Client: The target is the CBM20 domain of glucoamylase P from Amorphotheca resinae: VTSSCQVSITFNINATTYYGENLYVIGNSSDLGAWNIADAYPLSASAYTQDRPLWSAAIPLNAGEVISYQYVRQEDCDQPYIYETVNRTLTVPACGGAAVTTDDAWMG

The starting antibody Fv has a heavy chain (HC) and a light chain (LC), each numbered sequentially: VH: EVQLVQSGAEVKKPGASVKVSCKASGYTFTDYPIHWVRQAPGQGLEWIGYIDPGDGRTTYRRKFQGRVTMTADTSTSTVYMELSSLRSEDTAVYYCARLLGIIEPSGFDYWGQGTLVTVSS VL: DVQVTQSPSSLSASVGDRVTITCRSSQSFLPKRAPDYLSWYLHKPGKAPQLLIYEASKRASGVPDRFSGSGSGTDFTLTISSLQPEDFATYYCQQQLGSRATFGQGTKVEIK

Consultant: All structures and binding effects here are predicted by computation, not measured in a laboratory.

Client: Is S to R at LC position 99 a gain or a loss for binding, in your view?

Consultant: A predicted loss, so the parent sequence keeps serine. In CDR-L3, S99 rests against target Y19 and hydrogen bonds to target D76 through both side chain and backbone. Arginine keeps the backbone bond and forms a salt bridge with D76. That looks attractive, so the contacts don't explain the loss; perhaps the site accommodates a small residue more easily.

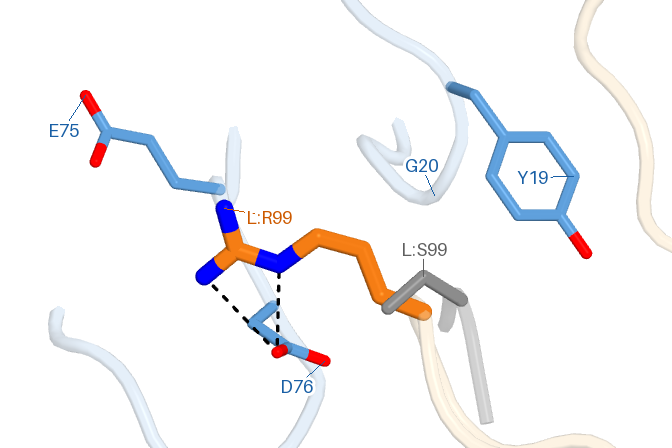
S to R at LC position 99, with the old side chain gray, the new one orange, and target Y19, G20, E75 and D76 blue. The close-ups each come from a single predicted structure, whose polar contacts are dashed; a bond that most other predictions lack is treated as absent in the text.

Client: Should P to W at LC position 31, with A to M at LC position 34, be considered a downgrade?

Consultant: No, a lateral move in the predictions, and neither is kept. Both sit in CDR-L1. M34 reaches target N22 and Y24, where alanine offers little contact, but W31 gives up proline's packing against target Y24, A38 and Y81. LC K32 also loses its bonds to the target, so gains and losses may cancel.

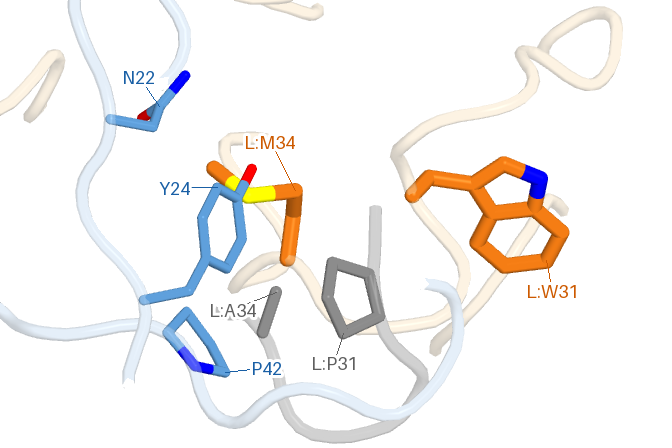
P to W at LC position 31 and A to M at LC position 34 near target N22, Y24 and P42, with the old binder overlaid on the new pose.

Client: Will the mutant with K to R at LC position 32 and R to I at LC position 33 bind worse?

Consultant: Yes, it is predicted to, and it is dropped. In the parent sequence, LC K32 makes a backbone hydrogen bond with target A38 and a salt bridge with D39. LC R33 bonds to the backbone of target S30 and D39 and lies against Y41 and P42. Isoleucine's side chain cannot donate those bonds, but the mutant has no reliable modelled placement, so the cause is uncertain.

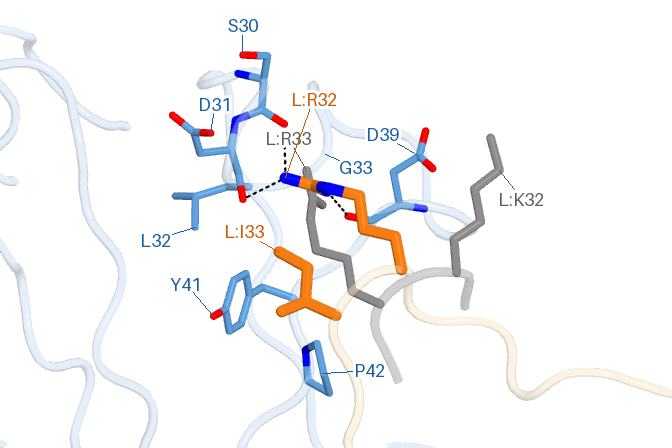
K to R at LC position 32 and R to I at LC position 33, near target S30, D39, Y41 and P42.

Client: Does A to W at LC position 34, with S to T at LC position 99, cost us anything?

Consultant: No, predicted binding holds, and the parent sequence stays. LC W34 covers target N22, Y24 and P42, but LC K32 loses its bonds to A38 and D39. LC T99 still touches target Y19 without serine's bonds to D76. Added packing seems to be traded for polar contacts.

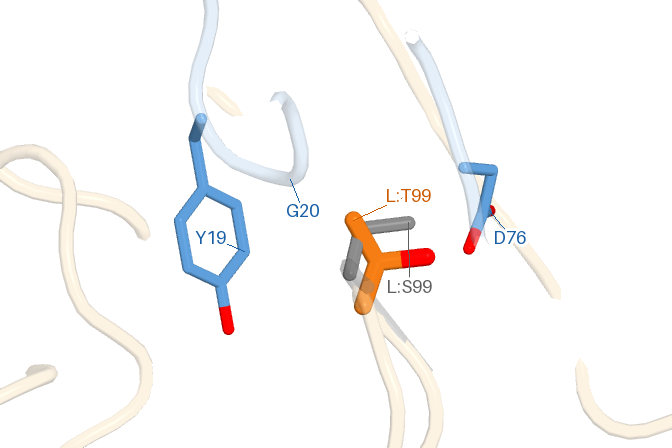
S to T at LC position 99, beside target Y19, G20 and D76.

Client: Is complex formation favored or disfavored by F to L at HC position 108 plus F to L at LC position 29?

Consultant: Neither, as modelled, so both phenylalanines remain. HC position 108, in CDR-H3, makes no lasting target contact with either residue, and LC position 29 only grazes target C77 and Y81. Such marginal roles may explain why smaller hydrophobic residues are tolerated.

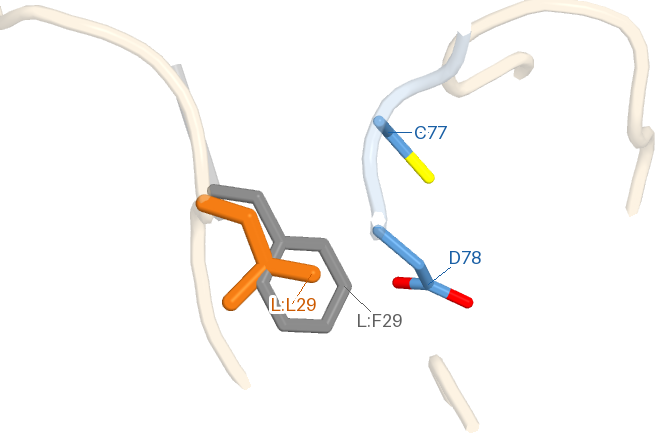
F to L at LC position 29, near target C77 and D78.

Client: Characterize the outcome of R to H at LC position 33 with S to N at LC position 99.

Consultant: Impaired binding is predicted, and the pair is discarded. The mutant cannot be placed on the target with confidence. Histidine probably lacks the reach for arginine's bonds to the backbone of target S30 and D39, although asparagine could also disturb the bonds to target D76. Both mutants replacing LC R33 fare poorly, which implicates it without isolating it.

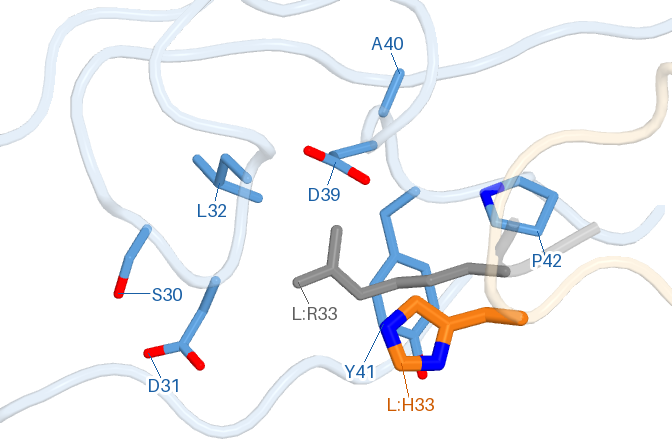
R to H at LC position 33, near target S30, D39, Y41 and P42.

Client: Would you call P to F at LC position 31, with A to W at LC position 34, a gain or a loss?

Consultant: Seemingly a wash in the predictions, so neither carries forward. LC F31 retains proline's partners and adds target I37 and A40, while LC W34 meets target N22 and P42. However, hydrogen bonds from LC K32 to target A38 and from LC R33 to target S30 disappear. The large rings may gain surface by displacing their neighbors.

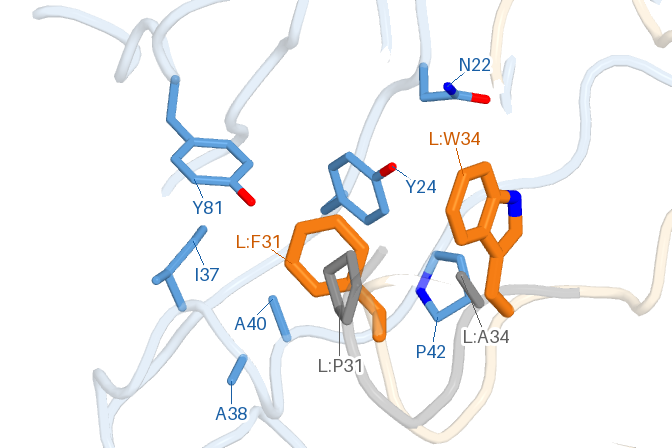
P to F at LC position 31 and A to W at LC position 34, among target N22, Y24, I37, A38, P42 and Y81.

Client: Is E to Q at HC position 104, with L to S at LC position 30, a downgrade from the parent sequence?

Consultant: No, a predicted upgrade, and both join the parent sequence. In CDR-H3, E104 bonds to target S44 and the backbone of A45 and S46. Q104 bonds to target N22 and the backbone of L43 and A45, and adds packing against W55. An amide can donate hydrogen bonds as well as accept them, which may suit this site. LC position 30 makes only glancing contact either way, but the two effects aren't separated.

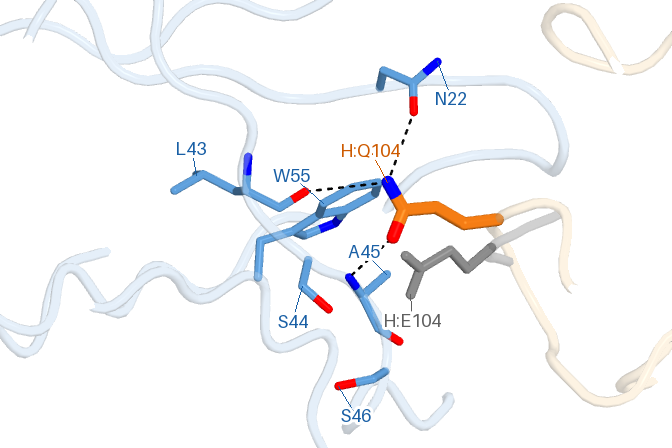
E to Q at HC position 104, among target N22, L43, S44, A45, S46 and W55.

Client: Is the mutant with Q to M at LC position 96 going to bind worse?

Consultant: No, about equally by prediction, and glutamine stays. Methionine loses this CDR-L3 residue's hydrogen bond to target Y19 and only brushes it. New contacts elsewhere, including HC P105 against Y19, may compensate.

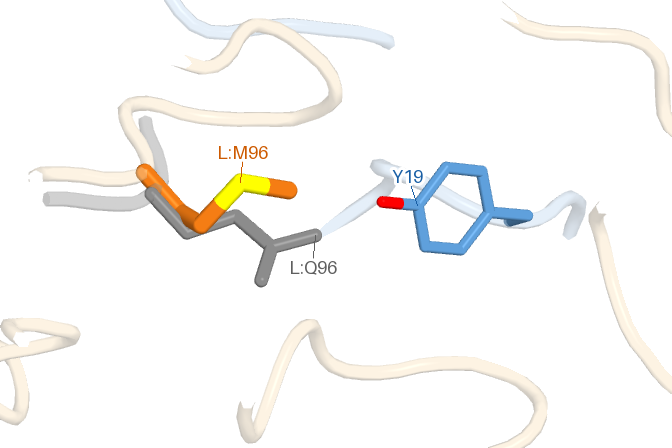
Q to M at LC position 96, beside target Y19.

Client: Does L to Y at LC position 97 cost any binding?

Consultant: No cost is predicted, but no gain, so leucine remains. Both residues lie against target C77, and the larger ring finds no additional partner. Elsewhere, some packing shifts and LC K32 loses its salt bridge, with no evident net effect.

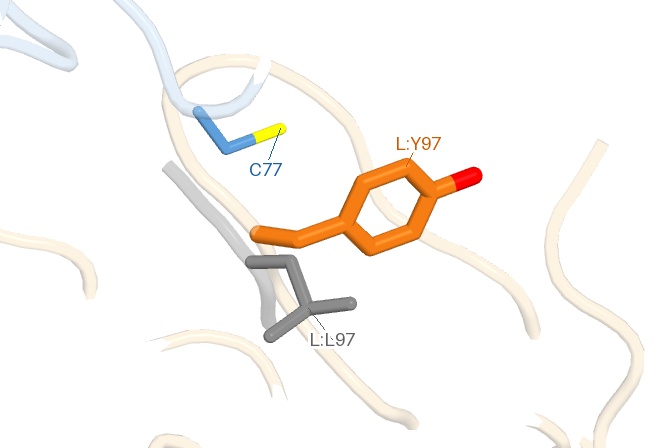
L to Y at LC position 97, beside target C77.

Client: Does R to K at HC position 57 favor or disfavor the complex?

Consultant: Neither; computed binding is unaffected, and arginine stays. In CDR-H2, R57 leans on target Y18. Lysine keeps the charge but hardly reaches that ring, while HC D55 comes into contact with it, possibly making up the difference.

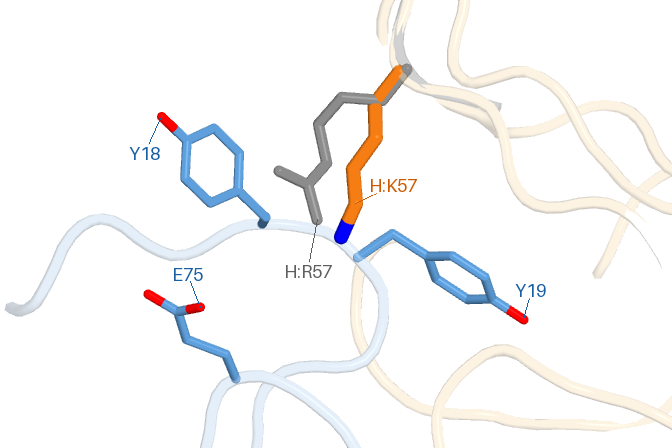
R to K at HC position 57, near target Y18, Y19 and E75.

Client: How would you characterize H to L at HC position 35 with Q to M at HC position 104?

Consultant: Predicted binding is impaired, so neither is adopted. H35, in CDR-H1, both hydrogen bonds to and presses against target Y19, and leucine does neither. HC M104 touches target S44 and A45 but loses glutamine's hydrogen bonds and its contact with W55. Both sites lose polar partners, and either could account for the decline.

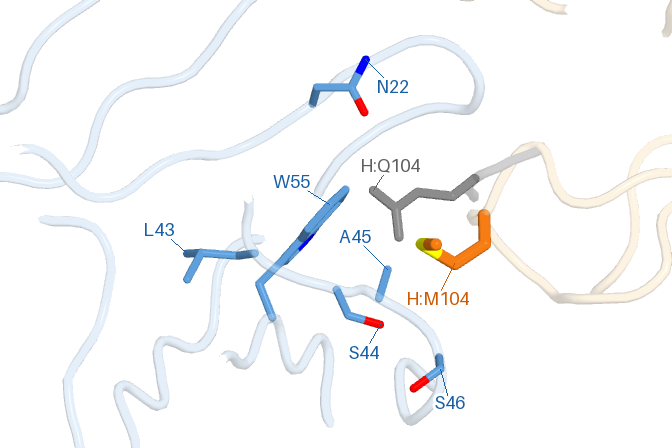
Q to M at HC position 104, among target N22, L43, S44, A45 and W55.

Client: In your view, is I to K at HC position 103 a gain or a loss?

Consultant: A predicted gain, and lysine enters the parent sequence. In CDR-H3, I103 nestles against target A45, Y48 and W55, with a backbone bond to G20. Of those contacts lysine keeps only Y48, but it adds a hydrogen bond to the backbone of target T17. Its long chain plausibly lies along the ring while its amine reaches a carbonyl. As the only mutation, it earns the credit.

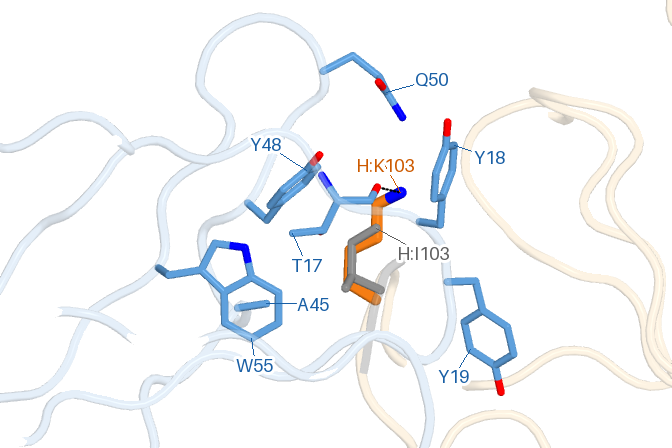
I to K at HC position 103, among target T17, A45, Y48 and W55.

Client: Should we count I to M at HC position 102, with A to M at LC position 34, as a downgrade?

Consultant: No, the models make it an upgrade, and both are carried forward. HC position 102 skims target Y19 and Y48 with either residue. LC M34 spreads across target N22, Y24 and P42, where alanine scarcely reaches P42, and the backbone bond between HC position 103 and target G20 returns. Flexible methionine may fill spare space without dislodging LC K32, though neither mutation is tested alone.

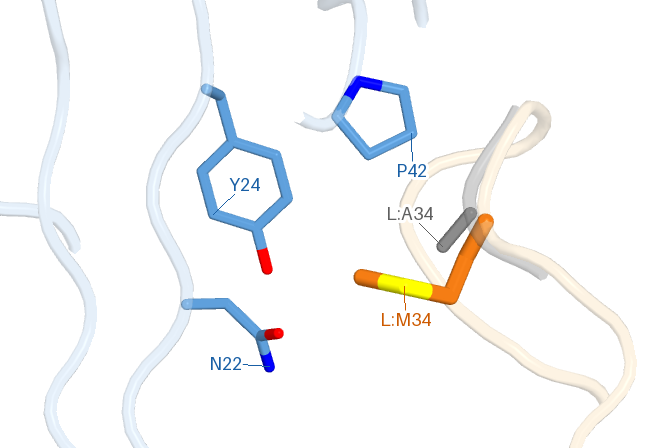
A to M at LC position 34, beside target N22, Y24 and P42.

Client: Will M to I at HC position 102, with Q to E at HC position 104, make binding worse?

Consultant: No, it is expected to be about equal, and the parent sequence stands. HC position 102 remains peripheral. HC E104 merely rests against target S46, without glutamine's bonds to N22, L43 and A45. The contacts don't explain why this costs so little, and the result cautions against calling glutamine essential.

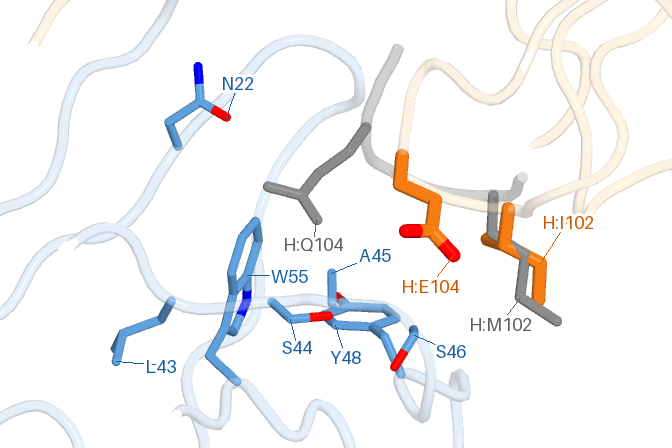
M to I at HC position 102 and Q to E at HC position 104, near target N22, A45, S46, Y48 and W55.

Client: Do we lose anything with R to K at HC position 57 and M to A at LC position 34?

Consultant: No, modelled binding holds, though neither is kept. This time HC K57 preserves the contact with target Y18. LC A34 surrenders methionine's packing on target N22, Y24 and P42, while LC P31 gains target Y81. Methionine's extra contacts therefore seem dispensable in this setting.

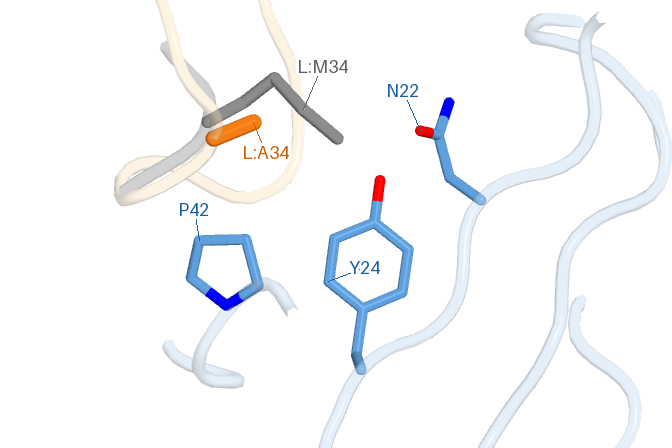
M to A at LC position 34, beside target N22, Y24 and P42.

Client: Is complex formation favored or disfavored by K to Y at LC position 32?

Consultant: Disfavored, according to the prediction, so lysine stays. Tyrosine loses both the salt bridge to target D39 and the backbone bond to A38, and neighboring LC P31 comes off target Y24 and A38. Other mutants lose those two bonds without a net penalty, so the wider disturbance may matter more than the charge alone.

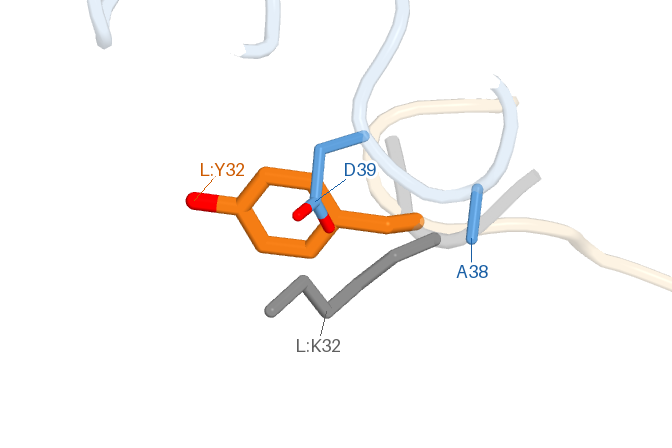
K to Y at LC position 32, beside target A38 and D39.

Client: Describe the binding outcome of R to F at HC position 57 with L to I at HC position 99.

Consultant: Predicted binding is unchanged, as is the parent sequence. HC F57 takes over arginine's contact with target Y18, suggesting that no charge is needed there. In CDR-H3, I99 sits against target Y19 as leucine does.

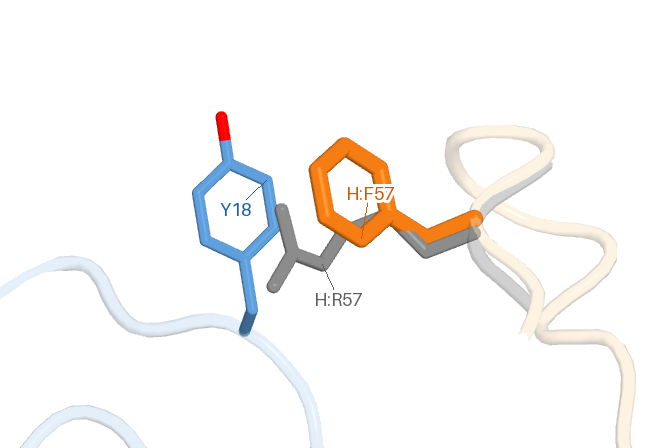
R to F at HC position 57, beside target Y18.

Client: Is M to T at HC position 102, with K to A at HC position 103, a gain or a loss?

Consultant: A computed loss, and both are left out. HC T102 gains packing and a hydrogen bond to the backbone of target Y48. HC A103 retains contacts with target G20 and Y48 but loses T17 and A45. Hydrogen bonds from HC Q104, LC K32 and LC R33 also go. Removing the lysine is a plausible cause, given its earlier benefit, but threonine may contribute.

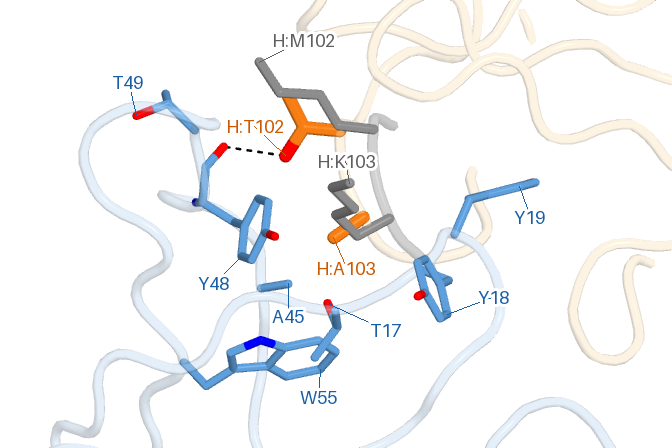
M to T at HC position 102 and K to A at HC position 103, near target T17, Y19, A45 and Y48.

Client: Which design comes out best overall?

Consultant: The one with HC M102, K103 and Q104 and LC S30 and M34. Its predicted binding is far better than the starting design's, with moderate confidence in the modelled interface. Its sequence is: VH: EVQLVQSGAEVKKPGASVKVSCKASGYTFTDYPIHWVRQAPGQGLEWIGYIDPGDGRTTYRRKFQGRVTMTADTSTSTVYMELSSLRSEDTAVYYCARLLGMKQPSGFDYWGQGTLVTVSS VL: DVQVTQSPSSLSASVGDRVTITCRSSQSFSPKRMPDYLSWYLHKPGKAPQLLIYEASKRASGVPDRFSGSGSGTDFTLTISSLQPEDFATYYCQQQLGSRATFGQGTKVEIK

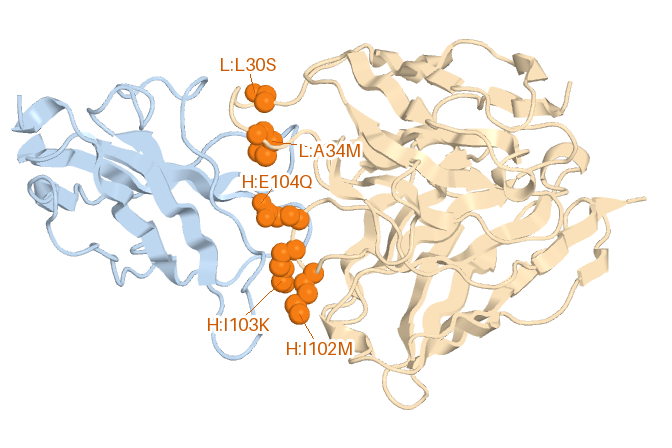
The final complex, with the target pale blue, the binder pale orange, and side chains that differ from the start as orange spheres.

Client: What does this target want from a binder?

Consultant: The predictions favor surrounding target Y19 with packing from HC P33, Y50 and L99 and a hydrogen bond from HC H35. Nearby, they favor a small hydroxyl residue at LC position 99, facing target D76. In CDR-L1, they favor the long, basic K32 and R33, which engage target D39 and nearby backbone.

The clearest single improvement is lysine at HC position 103, which combines packing on target Y48 with a bond to the backbone of T17. Glutamine at HC position 104 and methionine at LC position 34 fit well, but each arrives with another mutation, and each can be reverted in a pair at little predicted cost. HC position 57 and LC positions 96 and 97 tolerate the substitutions tried.

The predictions argue against arginine at LC position 99 and tyrosine at LC position 32. On the weaker evidence of paired mutations, they also discourage replacing LC R33, shortening HC K103, or making HC positions 35 and 104 both nonpolar. Large aromatic residues at LC positions 31 and 34 bring no net benefit in the combinations tried, apparently because new packing comes at the expense of existing hydrogen bonds.